Design review of a nanobody against an HTH arsR-type domain-containing protein

The target is an HTH arsR-type domain-containing protein from Propionibacteriales.

Target sequence: MPRIIRPDPVPPMSVTIATRVFASEVLVGLIRYYGQNPGSQTEAAAALDLTTQLVSSNTRLLIDAGVVVEQEKGSGRRGGKYAVDKQRVRELADALLRYSLGE

Starting nanobody, numbered sequentially along the chain: QVQLVESGGGVVQPGRSLRLSCAASGSNVYILLMGWYRQAPGKQRELVASIFTGSGSTNYADSVKGRFTISRDNSKNTMYLQMNSLKPEDTAVYYCYADAKYYDSSGYGRFGDYWGQGTQVTVSS

A model of the two together, with the target as the first chain:
Amino acid sequence: MPRIIRPDPVPPMSVTIATRVFASEVLVGLIRYYGQNPGSQTEAAAALDLTTQLVSSNTRLLIDAGVVVEQEKGSGRRGGKYAVDKQRVRELADALLRYSLGE
Amino acid sequence: QVQLVESGGGVVQPGRSLRLSCAASGSNVYILLMGWYRQAPGKQRELVASIFTGSGSTNYADSVKGRFTISRDNSKNTMYLQMNSLKPEDTAVYYCYADAKYYDSSGYGRFGDYWGQGTQVTVSS
């Protein structure tokens, strides 16, 4: 009987988070958008031709994961401004790559 | 640094309940996610449940869905795992985990994985 032993069968939490953060073209597109164009969710929805509900739910996931940060709370014309923490994006992508390659 | 202290483990009969607690402490830290892992003897550590501190969104391993509930008390920076309908296969050391950003004395923020010491849960007849 073949023995199947995996020295690292449980991915680190960073890998689990990365699989959610990079799960779809919408999520990756929002990361790219906010990284290039810090701004509101409404602006992102218009620019990407997405519904505000889809942008809102995906942005919340990105905020939870620490990939997107709210730089300014809403007040007058300075209402919610969302940007990317590029260090966090790199850490998650690197963790995913290292785990996938067995490193 | 972030310090995580688990409590609430013990020995119980099958079908009974336990509640684990994890208190998080530390200055200059922002916790993004807290969770519970477990490791049974001779097995690899596995994720049991997690909760994002922002939205409160939860995630569970299939083996515990419907029996375990993760929650967090925002005011105390404490996370809980309510474990109902315990089975012998739930026997393990349970570890508190946090994904957090720590700001060092130079002001640079670094993300890190933080672990508690573990608390033993034993389910036996």
């Amino acid at each position: 009987m073949p023995r199947i032993i995996r020295p690292d069968p449980v991915p680190p939490m960073s890998v689990t988070i990365a699989t959610r953060v990079f799960a779809s073209e919408v999520l990756v597109g929002l990361i790219r958008y906010y990284g290039q164009n810090p701004g509101s969710q409404t602006e992102a929805a218009a620019a990407l031709d997405l519904t505000t509900q889809l942008v809102s739910s995906n942005t919340r996931l990105l905020i939870d994961a620490g990939v997107v940060v709210e730089q300014e709370k809403g007040s007058g014309r300075r209402g919610g401004k969302y940007a990317v923490d590029k260090q966090r994006v790199r850490e998650l992508a690197d963790a995913l790559l290292r785990y996938s390659l067995g490193e | 640094q972030v310090q995580l202290v688990e409590s609430g483990g013990g020995v119980v009969q099958p079908g009974r309940s336990l509640r684990l607690s994890c208190a998080a402490s530390g200055s200059n830290v922002y916790i993004l996610l807290m969770g519970w892992y477990r490791q049974a003897p001779g097995k690899q550590r596995e994720l049991v449940a997690s909760i994002f501190t922002g939205s409160g969104s939860t995630n569970y391993a299939d083996s515990v869905k419907g029996r375990f509930t993760i929650s967090r008390d925002n005011s105390k920076n404490t996370m809980y795992l309510q474990m109902n309908s315990l089975k012998p296969e739930d026997t393990a050391v349970y570890y508190c985990y946090a994904d957090a950003k720590y700001y060092d004395s130079s002001g640079y923020g670094r993300f890190g994985d933080y672990w508690g010491q573990g608390t033993q849960v034993t389910v036996s007849s």

Every structure and effect described here comes from computational prediction, not measurement.

Round 1. G109->L and F111->R change the binder's CDR3, where the G109 backbone hydrogen-bonds to target Q87 and F111 lies against target R88 and E91. The variant is predicted to bind the target worse than the parent sequence, here the starting design. It has no reliable placement, so new contacts cannot be assigned. Leucine may restrict the loop, or arginine may be repelled by R88, but the two effects cannot be separated.

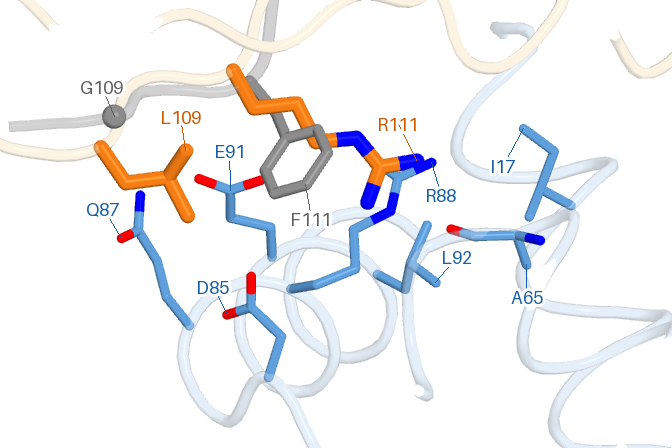
G109->L and F111->R laid onto the parent's pose near target Q87, R88 and E91, with old side chains gray, new ones orange and target residues blue. These views use one predicted model apiece and draw its polar contacts as dashes; the description keeps to bonds found in a majority of the models.

Round 2. F52->Y adds a hydroxyl to a CDR2 ring that rests against target D64. For predicted binding, the substitution is harmful, and the parent sequence stays. The modelled complex becomes uncertain, and the contacts do not explain why so small a change matters in this background.

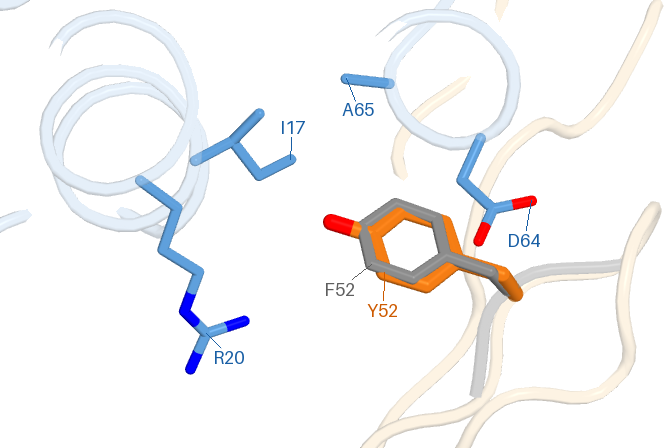
F52->Y beside target I17, R20, D64 and A65.

Round 3. S55->T alters a CDR2 serine that touches target R60 and hydrogen-bonds to target D64 through both backbone and side chain. The variant's predicted engagement with the target fades, and its position is unresolved. Threonine keeps the hydroxyl, but its extra methyl may disturb the geometry needed to meet the carboxylate. The serine is retained.

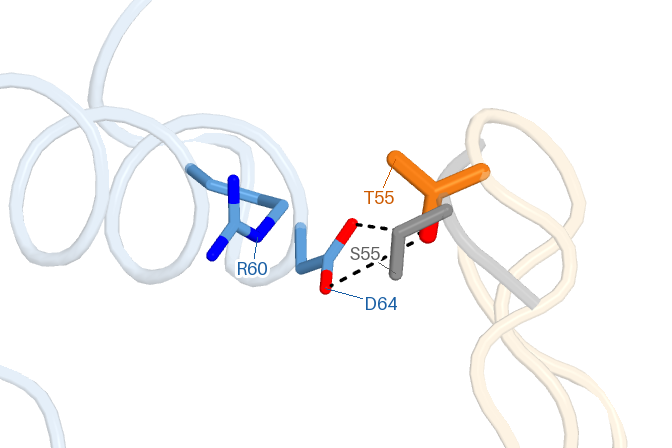
S55->T beside target R60 and D64.

Round 4. S55->A removes the binder's hydroxyl partner for target D64, while Y97->R replaces a CDR3 ring lying against target M13. The variant is expected to bind worse and is dropped. No trustworthy arrangement emerges. Either losing a hydrogen bond or placing a charge against methionine could be responsible.

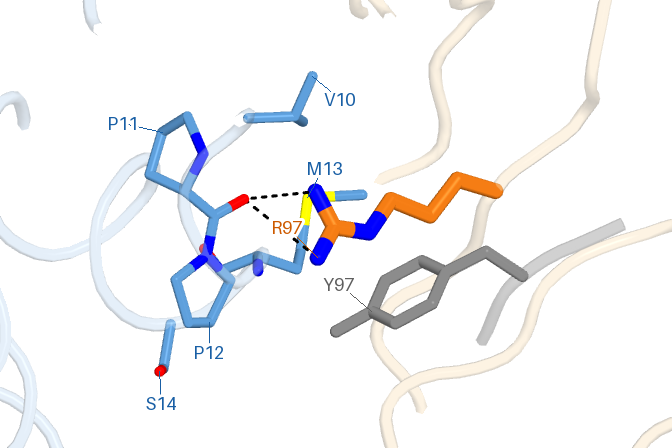
Y97->R near target V10, P11, P12, M13 and S14.

Round 5. Y97->Q changes the binder's contact with target M13 on its own. The substitution is predicted to harm binding, so the parent sequence stands. The variant cannot be placed with confidence. A flexible, polar amide probably offers methionine a poorer surface than the nonpolar face of a ring.

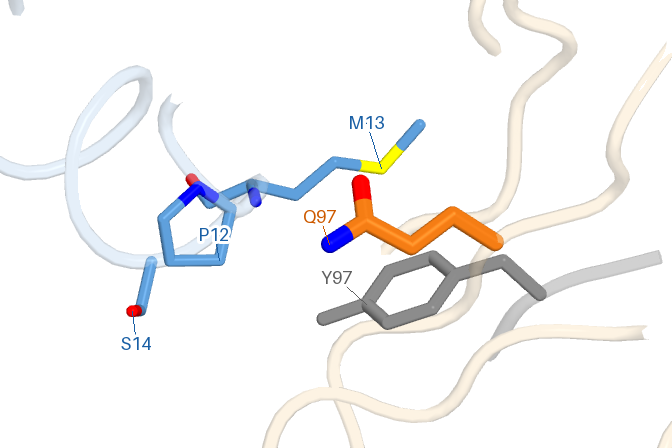
Y97->Q near target P12, M13 and S14.

Round 6. L33->F enlarges a CDR1 side chain that also touches target M13. Engagement likely fades in the prediction, and leucine is kept. With no dependable geometry to inspect, crowding is only a guess: both residues are hydrophobic, but the rigid ring may not fit the same space.

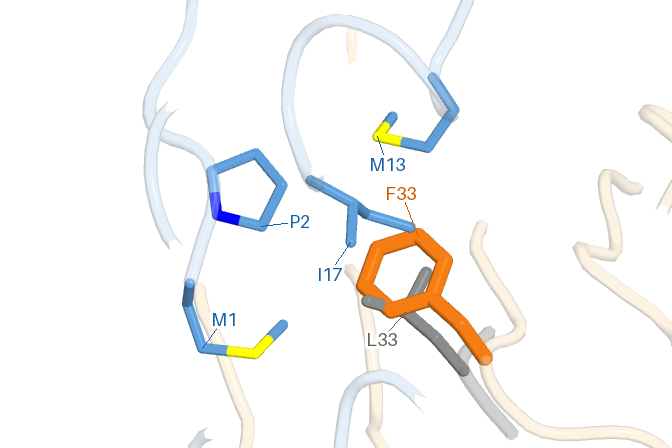
L33->F with target M1, P2, M13 and I17.

Round 7. F52->R puts a positive charge in place of the binder's ring against target D64. The variant is modelled as binding worse and is set aside. Its docking is uncertain, so no salt bridge to D64 can be claimed. The site may need a flat aromatic surface, and nearby target R20 could repel an arginine.

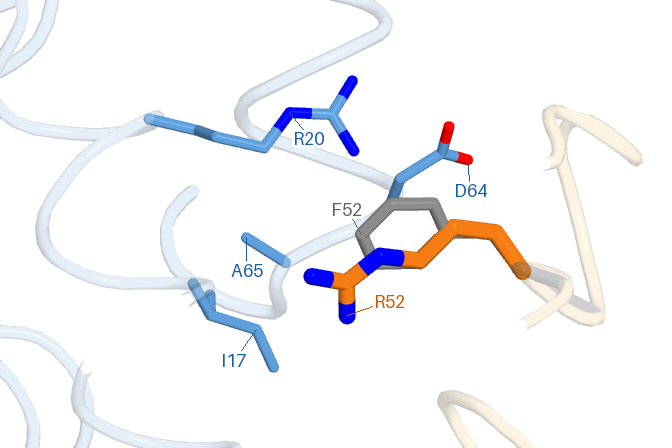
F52->R laid onto the parent's pose near target I17, R20, D64 and A65.

Round 8. Y97->I swaps the binder's ring against target M13 for a branched aliphatic side chain. For predicted binding, the substitution is essentially inconsequential, and the parent sequence is unchanged. I97 still touches M13. In the framework, Y37 gains hydrogen bonds to target T16 and the backbone of target P11, R45 meets target V10, and L47 loses M13. Set beside the glutamine result, this suggests that position 97 needs nonpolar character more than a ring.

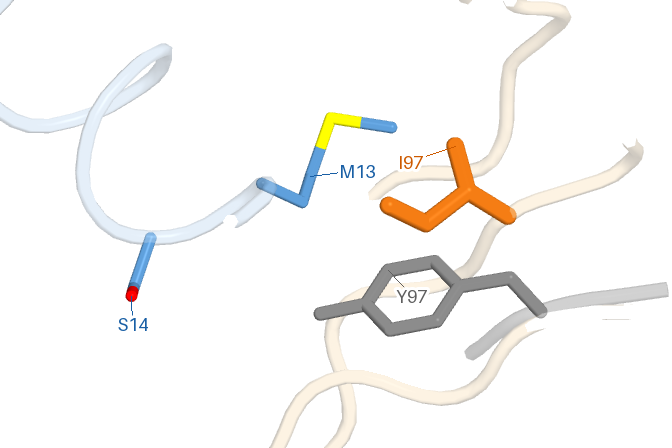
Y97->I beside target M13 and S14.

Round 9. L32->F enlarges the CDR1 residue touching target G66, and S50->G strips the side chain from a CDR2 residue that only grazes target M13. The variant's engagement is expected to weaken, and neither substitution is kept. The complex is poorly defined. A ring may crowd the target loop at G66, or glycine may loosen the binder's strand.

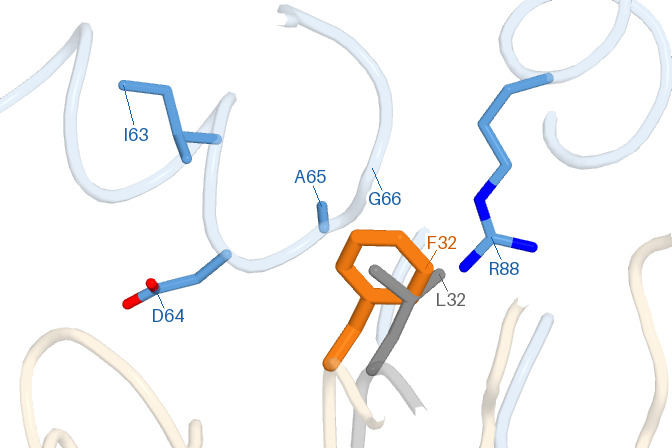
L32->F near target I63, D64, A65, G66 and R88.

Round 10. F52->R replaces the binder's ring at target D64, and D99->Q neutralizes a CDR3 aspartate that forms a salt bridge with target R88. The variant is predicted to bind worse and is discarded. It finds no convincing position on the target. Since F52->R is already unfavorable alone, this says little about whether the salt bridge matters.

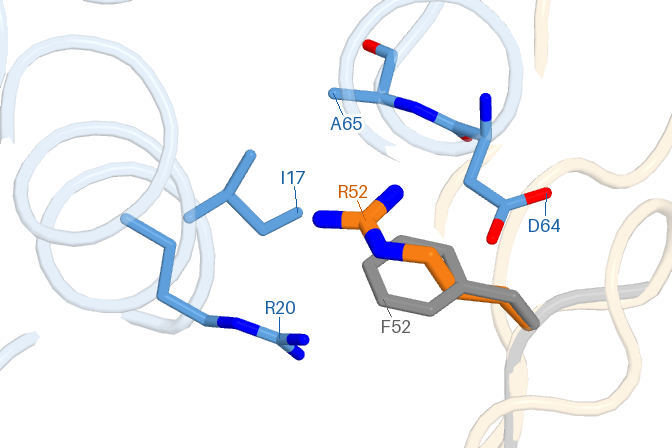
F52->R laid onto the parent's pose beside target I17, R20, D64 and A65.

Round 11. S50->N and G54->E change CDR2 residues in marginal contact with target M13 and D64, respectively. The pair is harmful for computed binding, and the parent sequence remains. No reliable contacts can be read. Glutamate near D64 would bring like charges together, although the larger asparagine could also be at fault.

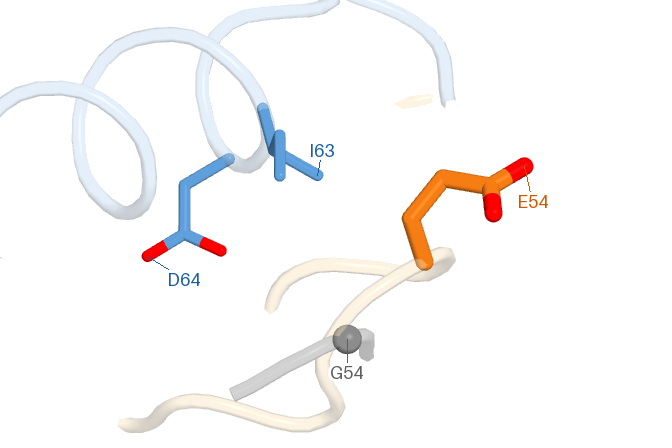
G54->E near target I63 and D64.

Round 12. D99->Y replaces the binder's salt-bridge partner for target R88 with an aromatic residue. Predicted engagement intensifies, and the variant becomes the parent sequence. Y99 lies against target M13, S14 and I17 while hydrogen-bonding to R88. Binder L32 gains contact with target D64 and A65, and binder Y37 loses M13. Tyrosine probably succeeds by covering a largely nonpolar helical patch while keeping a polar link to the arginine.

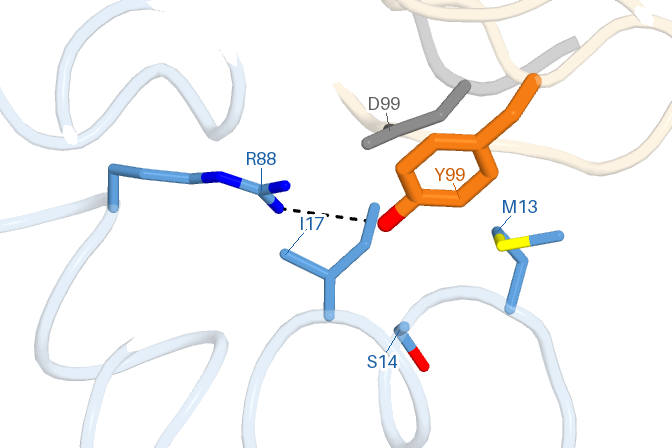
D99->Y among target M13, S14, I17 and R88.

Round 13. F111->V shrinks the CDR3 residue that lies against target R88 in the current parent. The variant is predicted to bind far worse and is not carried forward. Its placement is no longer credible. Valine is hydrophobic, but it probably lacks the reach and broad face with which phenylalanine covers an arginine side chain.

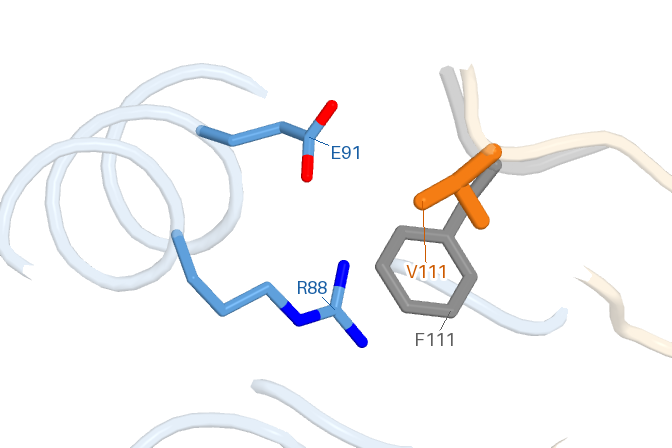
F111->V laid onto the parent's pose beside target R88 and E91.

Round 14. F52->N replaces the binder's ring at target D64, and Y108->L changes a CDR3 residue that just brushes target Q87. Together they are very harmful for predicted binding, so both are dropped. The binder's orientation is left in doubt. Losing the ring at 52 would fit the F52->R result, but Y108 may also help shape its loop.

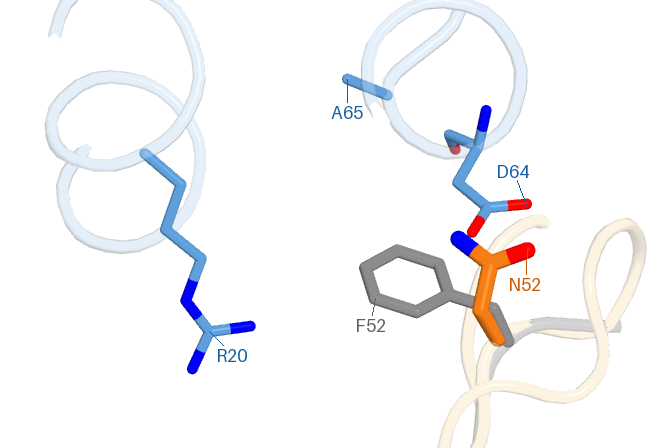
F52->N laid onto the parent's pose near target R20, D64 and A65.

Round 15. F52->Y adds a hydroxyl to the binder's ring at target D64, and Y102->N changes a CDR3 residue with no consistent target contact. Modelled engagement strengthens, and both substitutions enter the parent sequence. Y52 still rests against D64, and N102 makes no lasting contact. Binder S57 gains a hydrogen bond to D64, while binder D113 meets target P12 and hydrogen-bonds to the backbone of target M13. Binder L32 loses target D64 and A65, and binder Q44 loses a hydrogen bond to target D8. Because F52->Y is unfavorable in round 2, the gain may come from Y102->N reshaping CDR3 or from Y52 suiting its new background, which includes Y99.

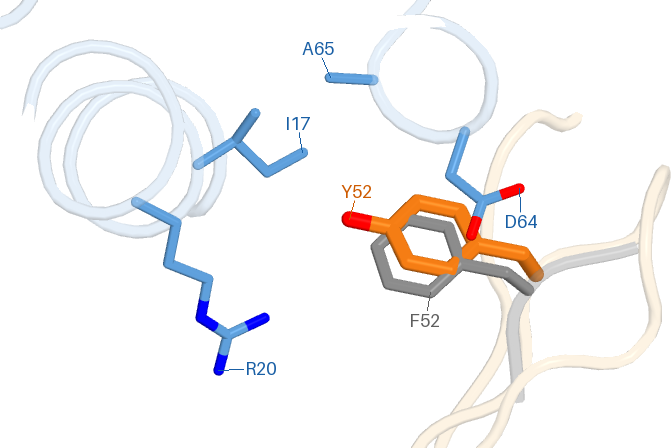
F52->Y near target I17, R20, D64 and A65.

Round 16. Y97->F removes the hydroxyl from the binder's ring against target M13. The variant is predicted to bind better and is adopted. F97 keeps the M13 contact, binder D113 now also lies against M13, and framework W115 reaches target V10. A wholly nonpolar ring probably lets this region close more snugly, consistent with isoleucine being tolerated and glutamine disfavored.

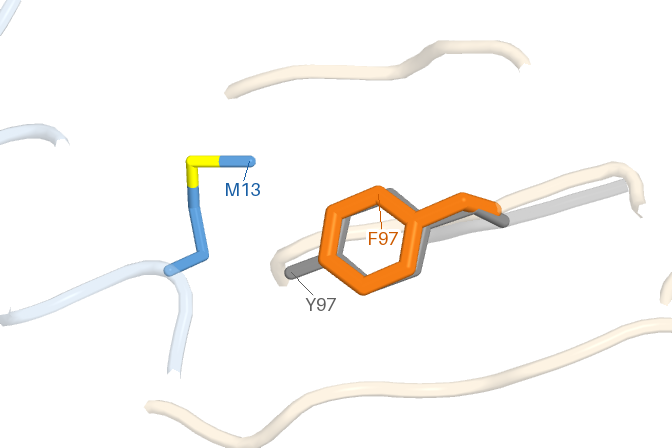
Y97->F beside target M13.

The best design combines F52->Y, Y97->F, D99->Y and Y102->N. It is predicted to bind far better than the starting nanobody, although its modelled interface is only moderately confident.

Final sequence: QVQLVESGGGVVQPGRSLRLSCAASGSNVYILLMGWYRQAPGKQRELVASIYTGSGSTNYADSVKGRFTISRDNSKNTMYLQMNSLKPEDTAVYYCFAYAKNYDSSGYGRFGDYWGQGTQVTVSS

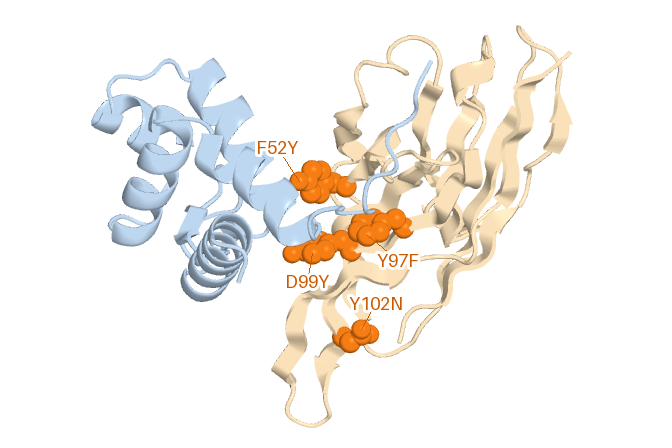
The final complex, with the target pale blue, the binder pale orange and side chains that differ from the start shown as orange spheres.

The predictions favor a binder that surrounds target M13 with well-fitted, mostly nonpolar side chains: L33, Y37, F97 and Y99. Phenylalanine does best among the residues tried at 97, while 33 prefers leucine to a ring. At target R88, they favor aromatic cover from binder F111 and a tyrosine at 99, which outperforms the original salt bridge and also reaches target S14 and I17.

Around target D64, the favored arrangement is a ring at binder position 52 with small hydrogen-bond donors at S55 and S57. In the final model, binder Y52 and N59 also hydrogen-bond to target R20, though the benefit of Y52 is never separated from that of N102. The target's D8 to P12 loop meets binder Y37, Q44, R45, D113 and W115, including a salt bridge from R45 to D8, but none of these binder positions is tested directly.

The predictions argue against glutamine at binder position 97, arginine at 52, branching at 55, extra bulk at 33 and, most strongly among single substitutions, shrinking F111 to valine.